# Mutations in an antibody Fv against an Enterobacterales conserved domain protein

Phenylalanine and leucine side chains lie among lysines and acidic residues at this site on a conserved domain protein from Enterobacterales. A binder must therefore cover nonpolar surface while accommodating charges of both signs.

Target sequence: MKLIYCKFFKKKMPQLESQPFPGKLGKRIFYEISKEAWNFWIVQQTILINEKNIDVSSKENREFLMKKMEDFFFLK

Starting Fv: VH: EVQLVQSGAEVKKPGASVKVSCKASGYTFTDDNIHWVRQAPGQGLEWIGGIDPESGRTVYRRKFQGRVTMTADTSTSTVYMELSSLRSEDTAVYYCARTTEEIPLDVWGQGTLVTVSS VL: DVQVTQSPSSLSASVGDRVTITCRSSQSLGRLQEYLTYSWYLHKPGKAPQLLIYEASNRASGVPDRFSGSGSGTDFTLTISSLQPEDFATYYCMQSFGFFYTFGQGTKVEIK

A model of the two together, with the target as the first chain:
Amino acid sequence: MKLIYCKFFKKKMPQLESQPFPGKLGKRIFYEISKEAWNFWIVQQTILINEKNIDVSSKENREFLMKKMEDFFFLK
Amino acid sequence: EVQLVQSGAEVKKPGASVKVSCKASGYTFTDDNIHWVRQAPGQGLEWIGGIDPESGRTVYRRKFQGRVTMTADTSTSTVYMELSSLRSEDTAVYYCARTTEEIPLDVWGQGTLVTVSS
Amino acid sequence: DVQVTQSPSSLSASVGDRVTITCRSSQSLGRLQEYLTYSWYLHKPGKAPQLLIYEASNRASGVPDRFSGSGSGTDFTLTISSLQPEDFATYYCMQSFGFFYTFGQGTKVEIK
């Protein structure tokens, strides 16, 4: 189990087993965000989608969720 | 000396919006986050959300998501919190407070009373 | 949804008394519990809140030695070893979950 410094919890914590999605952001999350913070975000994203009735087939809504994810993980 | 100085008291009617400012001094504005906390009469402290002035990124308590907007103006070292669709239960003293990398809410503004009444 | 419970909600005490206030997460967070941190704040009417303790046990700059914090897991405490006249106030614990904060409901410390 590889440890990384998690930017969300500000502690050394277990890394994700693989990059969660392709691209620069997916790579940043793989190296900077712990498995526990990622799993928590997935739960929060589901809650957000359900409470706001977000249609994920919409490009605009997917961009909104991506922005919220970035804010969630990378608030300084 | 680190200081956070807030705008003055506001009186609003239900359904209106309020925008409170928080001017920072004594440190590099973009190094640290600013969070907002309120206290309604007879109630405890309630966290609202926070902003990173460098990136403009924000996090909000779920209860306020959709009604609150936080912004930062780096040219004036000022953070703003706007709360919309005001209700009487939004009557409270609103505080801004700084969070450093290691220390949450270490320096607080003086507070801004927002009164929502018909 | 995470809740943070303080006890007691209020207490009456005399100058010189030892005061202990407890803060606890109301829900099991499993393994996440070890990654949460707690801080303590003092609040008097008409004044801004003041940080006392961060990361469970570190005193903030300028905070007197009579204030101490301890705990781990689900239970955290603030202790005032010998209460002074200026210590009559409301005390709040705050849980830090990443960038998200949750305050306890507060403990009012009143003069007996």
């Amino acid at each position: 189990m590889k440890l990384i410094y998690c930017k969300f919890f500000k502690k050394k914590m277990p890394q994700l087993e693989s990059q969660p999605f392709p691209g620069k952001l997916g790579k940043r999350i793989f190296y900077e965000i712990s498995k526990e913070a990622w799993n928590f975000w997935i739960v929060q994203q589901t809650i957000l989608i359900n409470e706001k009735n977000i249609d994920v087939s919409s490009k605009e809504n997917r961009e909104f969720l991506m922005k919220k994810m970035e804010d969630f993980f990378f608030l300084k | 000396e680190v200081q956070l100085v807030q705008s003055g008291a506001e009186v609003k009617k239900p359904g209106a919006s309020v925008k409170v400012s928080c001017k920072a001094s004594g440190y590099t504005f973009t190094d640290d986050n600013i969070h907002w906390v309120r206290q309604a009469p007879g109630q405890g402290l309630e966290w609202i959300g926070g902003i990173d002035p460098e990136s403009g990124r924000t996090v909000y308590r779920r209860k306020f998501q959709g009604r609150v907007t936080m912004t930062a103006d780096t040219s004036t070292s000022t953070v703003y919190m706007e709360l919309s669709s005001l209700r009487s239960e939004d009557t409270a003293v609103y505080y801004c407070a700084r969070t450093t990398e290691e220390i949450p809410l270490d320096v607080w503004g003086q507070g801004t009373l927002v009164t929502v009444s018909s | 949804d995470v809740q943070v419970t303080q006890s007691p909600s209020s207490l009456s005490a005399s100058v010189g008394d030892r005061v202990t206030i407890t803060c606890r997460s109301s829900q099991s967070l499993g393994r996440l519990q070890e990654y949460l941190t707690y801080s303590w704040y003092l609040h008097k009417p008409g004044k801004a809140p003041q940080l006392l303790i961060y990361e469970a046990s570190n005193r903030a700059s300028g905070v007197p030695d009579r204030f101490s914090g301890s705990g781990s897991g689900t239970d955290f405490t603030l202790t005032i070893s010998s209460l002074q006249p200026e210590d009559f106030a409301t005390y709040y614990c705050m849980q830090s979950f990443g960038f998200f904060y949750t305050f306890g409901q507060g403990t009012k410390v009143e003069i007996k």

All structures and binding outcomes here are computational estimates, and none has been measured. Numbering is sequential along each chain rather than by an antibody scheme. Binder residues are prefixed VH or VL, and unprefixed residues are the target's. Each round mutates the best design so far, the incumbent, and is judged against it.

(1) The first round tests VH Thr30Glu in CDR-H1, where the threonine's backbone hydrogen-bonds to Lys76. Predicted affinity is essentially unchanged, and the starting design remains the incumbent. Glutamate keeps the same bond, probably because a main-chain contact depends little on the side chain.

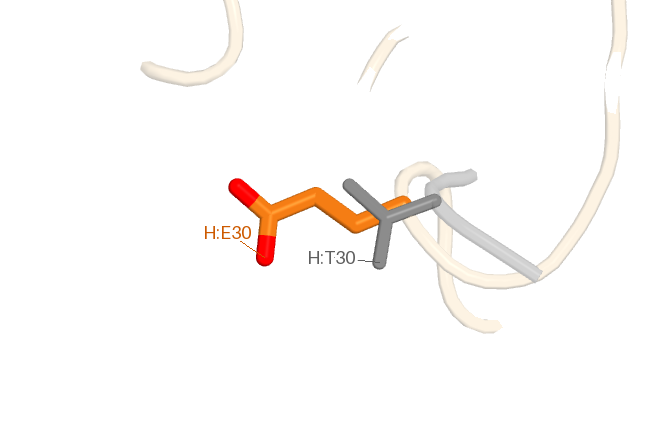
VH Thr30Glu, with the old side chain gray and the new one orange; target residues, blue in close-ups, are too distant to be drawn here. In every panel, a dashed line is a polar contact in that particular model; the text counts only contacts that most of the models share.

(2) VH Arg57Ser shortens a CDR-H2 residue that forms salt bridges with Glu70 and Asp71, packs against Asp71, Phe74 and Leu75, and lies near the like-charged Arg28. The variant ranks far worse and is dropped. No reliable bound structure emerges, but the lost charge pairing and packing probably outweigh any relief of repulsion.

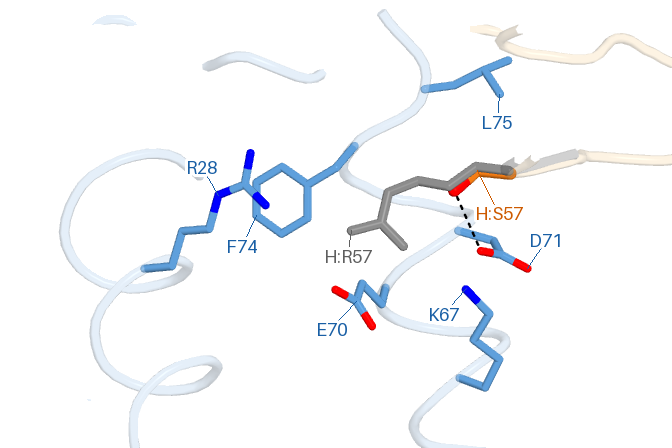
VH Arg57Ser with target Arg28, Lys67, Glu70, Asp71, Phe74 and Leu75.

(3) In CDR-L3, VL Phe100Leu replaces a ring resting against Phe8 and Phe72. The calculation favors the mutation, which enters the incumbent. Leucine meets Phe40 instead, and VH Arg62 gains a hydrogen bond to Gln44. VH Asn33 trades packing against Leu75 and Lys76 for a hydrogen bond to the Lys76 backbone, while VH Glu101 loses its backbone bond to Lys10. The smaller side chain may let the whole interface settle differently.

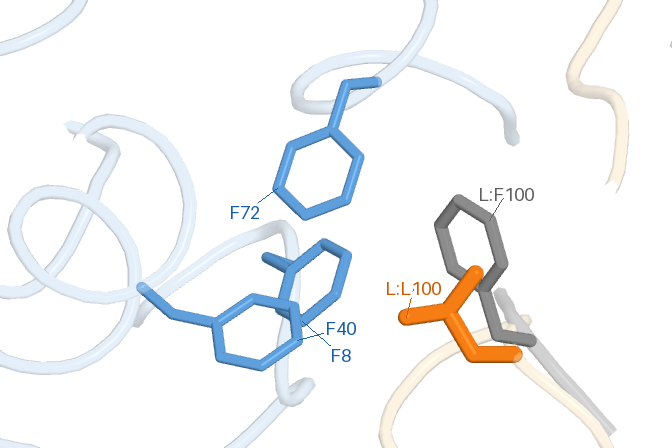
VL Phe100Leu with target Phe8, Phe40 and Phe72.

(4) VH Arg57Tyr puts an aromatic ring in place of the arginine that pairs with Glu70 and Asp71 and lies against Phe74 and Leu75. Predicted affinity is much lower, so arginine stays. The complex cannot be modelled with confidence. Since neither serine nor the bulkier tyrosine substitutes, the position seems to need positive charge on a long side chain.

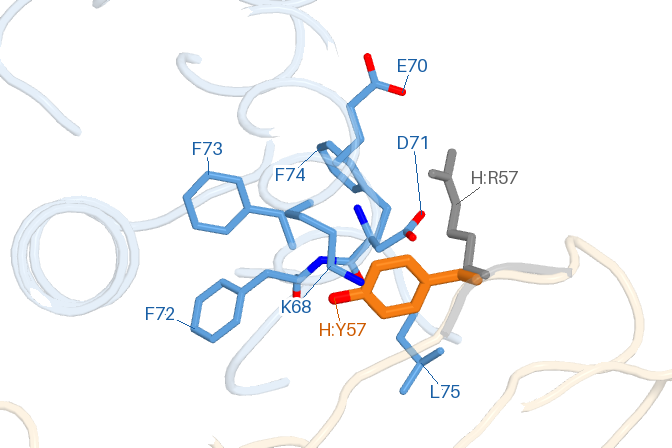
VH Arg57Tyr, laid onto the earlier design's pose, with target residues including Glu70, Asp71, Phe74 and Leu75.

(5) VH Glu54Gln neutralizes a CDR-H2 residue that packs against Lys76 and forms a salt bridge with it. The variant ranks about level with the incumbent, which is retained. Glutamine keeps the packing without the bridge, and VL Leu100 gains contact with Phe72. This ion pair appears to contribute little, perhaps because water competes for it.

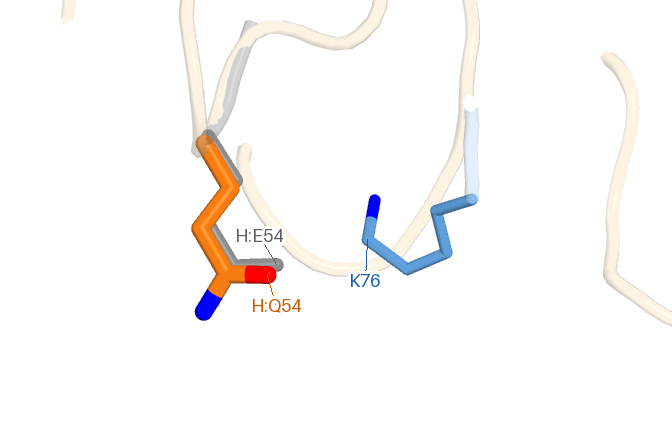
VH Glu54Gln with target Lys76.

(6) VL Phe99Pro removes a CDR-L3 ring that touches Phe8, Phe72 and Leu75. The result is expected to be a stronger binder and becomes the incumbent. Proline still contacts Phe8 and Leu75, while the neighboring VL Leu100 takes over Phe72. Its restricted backbone may steady the loop, and its smaller size may make room for that leucine.

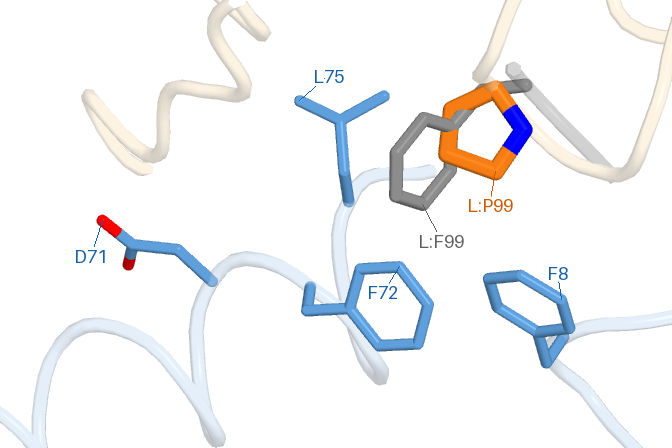
VL Phe99Pro with target Phe8, Asp71, Phe72 and Leu75.

(7) VH Asp52Ile alters a CDR-H2 aspartate that sits against Leu75 and Lys76, holding the lysine through a salt bridge and a hydrogen bond to its backbone. The change is computed to be strongly unfavorable and is discarded. Modelling gives no dependable binding arrangement. The likely cause is that isoleucine can supply neither polar interaction.

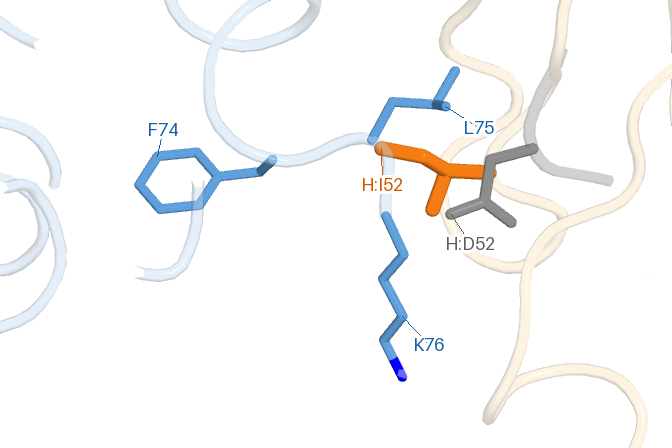
VH Asp52Ile with target Phe74, Leu75 and Lys76.

(8) Also in CDR-H2, VH Thr58Pro replaces a threonine that only grazes Lys68, Asp71 and Leu75. It ranks worse, leaving the incumbent in place. Proline packs against Asp71, but the adjacent VH Arg57 loses contact with Leu75. A rigid residue lacking an amide hydrogen may distort this stretch of backbone.

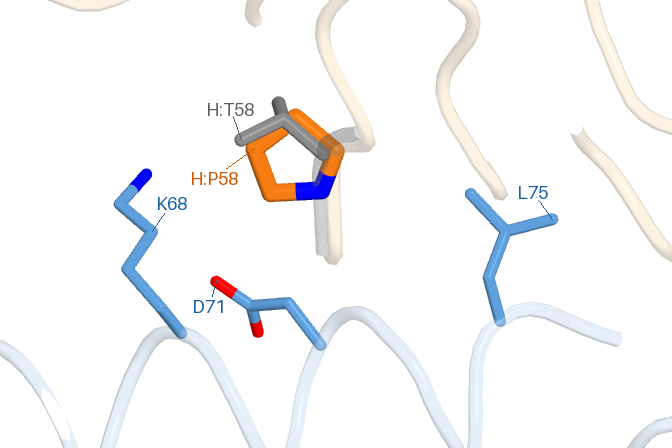
VH Thr58Pro with target Lys68, Asp71 and Leu75.

(9) VL Phe97Leu changes the CDR-L3 residue lying against Phe8, Phe9 and Phe40. Predicted affinity is higher, and the mutation is carried forward. Leucine retains Phe9 and Phe40. Elsewhere, VH Thr58 now hydrogen-bonds to Lys68 and, through its backbone, to Asp71, while VH Gln65 reaches Leu48. Less bulk in the VL loop plausibly lets VH sit closer to the target's helices.

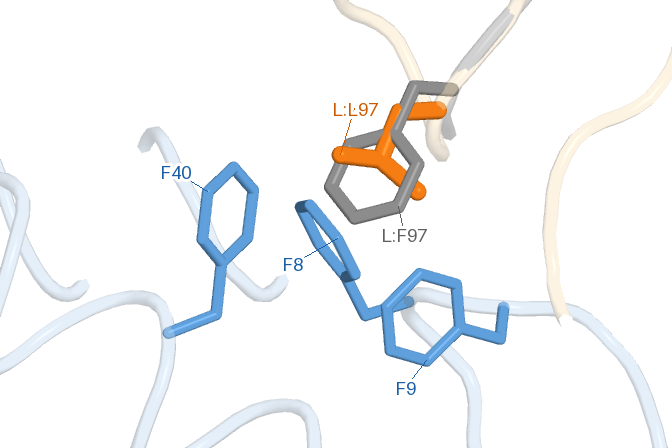
VL Phe97Leu with target Phe8, Phe9 and Phe40.

(10) VL Gly98Leu adds a side chain where CDR-L3 makes only faint contact with Phe8 and Phe9. The calculation disfavors it, and glycine is kept. The new leucine packs against both rings, and VH Arg62, VH Gln65 and VL Pro99 also gain contacts, but VL Leu97 loses Phe9. The added packing does not explain the result; crowding or lost backbone freedom may be responsible.

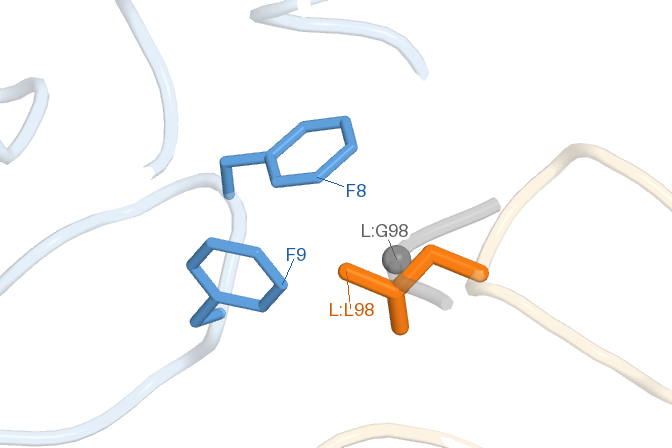
VL Gly98Leu with target Phe8 and Phe9.

(11) VH Asn33Asp places a charge on the CDR-H1 residue that hydrogen-bonds to the Lys76 backbone. This variant is expected to be a much weaker binder and is set aside. Its placement on the target is uncertain. Aspartate lacks the amide's hydrogen-bond donor and may also be repelled by VH Asp52 and VH Glu54, which gather around the same lysine.

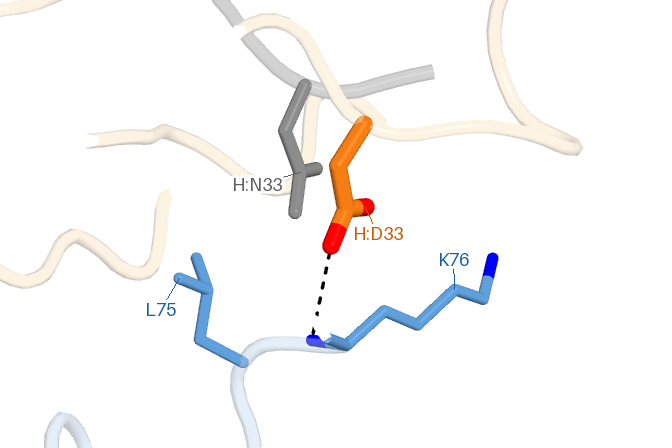
VH Asn33Asp with target Leu75 and Lys76.

(12) VH Thr58Tyr enlarges the residue now hydrogen-bonded to Lys68 and Asp71. Predicted affinity is lower, and the incumbent stands. Tyrosine merely brushes Lys67, Lys68, Asp71 and Leu75. VH Gln65 trades Leu48 for a hydrogen bond to Lys68, and Leu75 meets VL Pro99 but loses VH Val59. Together with the proline result, this suggests that a small polar residue with an ordinary backbone fits best.

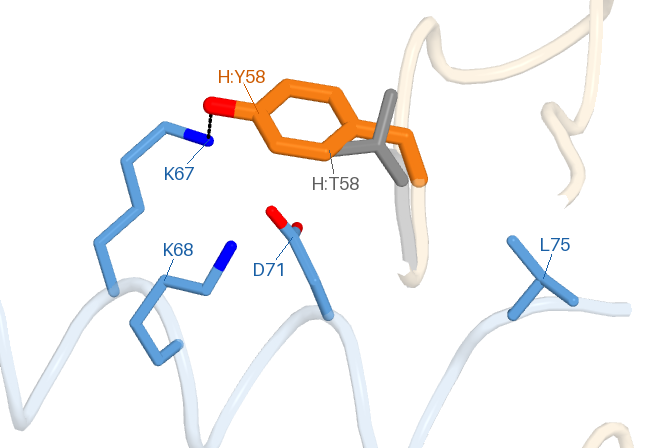
VH Thr58Tyr with target Lys67, Lys68, Asp71 and Leu75.

(13) In CDR-H3, VH Glu101Asp shortens an acid in marginal contact with Lys10. The mutation is computed to be roughly neutral and is not adopted. Aspartate does form a salt bridge with Lys10, but the cost of desolvating and ordering the pair may cancel the gain.

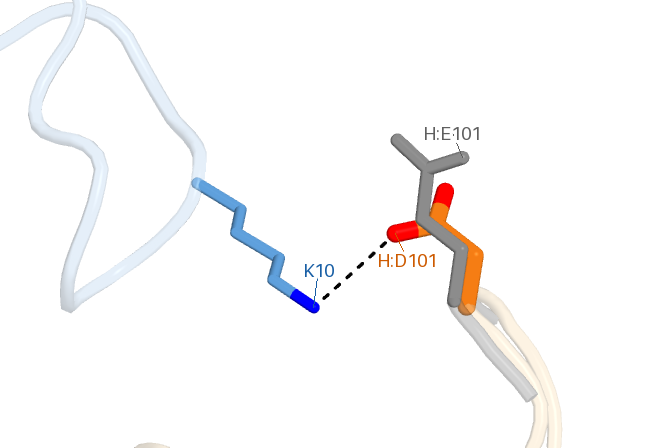
VH Glu101Asp with target Lys10.

(14) VH Asp52Asn keeps the shape but removes the charge of the aspartate that touches Leu75 and binds both the side chain and backbone of Lys76. It is heavily disfavored by the calculation, so aspartate remains. Asparagine packs against Leu75 and bonds to its backbone, leaving Lys76. VH Thr30 and VH Asn33 lose their hydrogen bonds to that lysine, although VH Asp31 gains one. Taken with the isoleucine result, this suggests that the carboxylate organizes the network around Lys76.

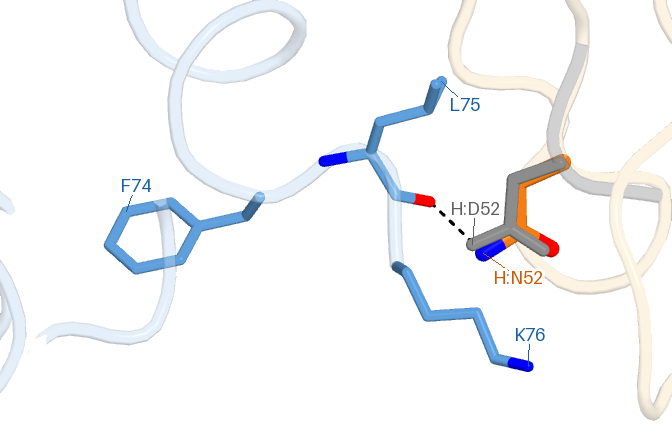
VH Asp52Asn with target Phe74, Leu75 and Lys76.

(15) VH Gly50Lys introduces a long cationic side chain at a CDR-H2 position that scarcely reaches Leu75. The variant ranks worse and is not kept. Lysine packs against Leu75 and VL Pro99 gains Phe72, while VH Glu54 loses its packing against Lys76. Placing a charge beside a nonpolar residue probably costs more than the contact returns.

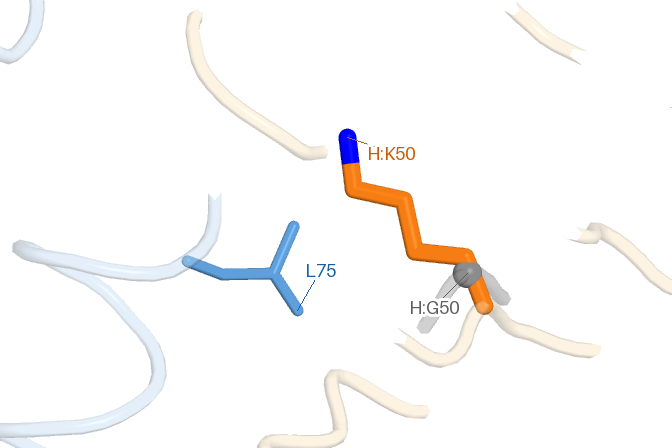
VH Gly50Lys with target Leu75.

The best design overall carries VL Phe97Leu, VL Phe99Pro and VL Phe100Leu, with VH unchanged. It ranks far better than the start, and its interface is predicted with confidence.

Final Fv: VH: EVQLVQSGAEVKKPGASVKVSCKASGYTFTDDNIHWVRQAPGQGLEWIGGIDPESGRTVYRRKFQGRVTMTADTSTSTVYMELSSLRSEDTAVYYCARTTEEIPLDVWGQGTLVTVSS VL: DVQVTQSPSSLSASVGDRVTITCRSSQSLGRLQEYLTYSWYLHKPGKAPQLLIYEASNRASGVPDRFSGSGSGTDFTLTISSLQPEDFATYYCMQSLGPLYTFGQGTKVEIK

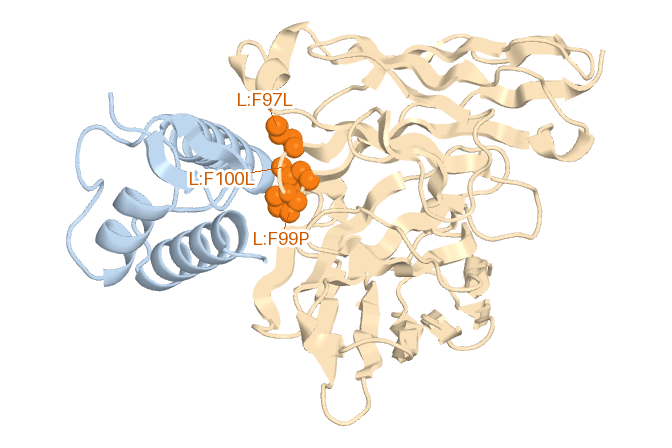
The whole final complex, with the target pale blue, the binder pale orange and side chains that differ from the start as orange spheres.

Against this target, the predictions favor precise polar contacts from VH: a carboxylate at VH Asp52 for Lys76, an amide at VH Asn33 for that lysine's backbone, and a long cation at VH Arg57 for Glu70 and Asp71. Every replacement tested at these positions sharply lowers predicted affinity. The small hydroxyl side chain of VH Thr58 is also preferred, whereas salt bridges from VH positions 54 and 101 appear to matter little.

At the aromatic patch of Phe8, Phe9, Phe40 and Phe72, the calculations favor compact nonpolar residues over phenylalanine: leucine at VL 97 and VL 100, and proline at VL 99. They argue against filling VH Gly50 with lysine or VL Gly98 with leucine, even though both add contacts, and against proline or tyrosine at VH 58.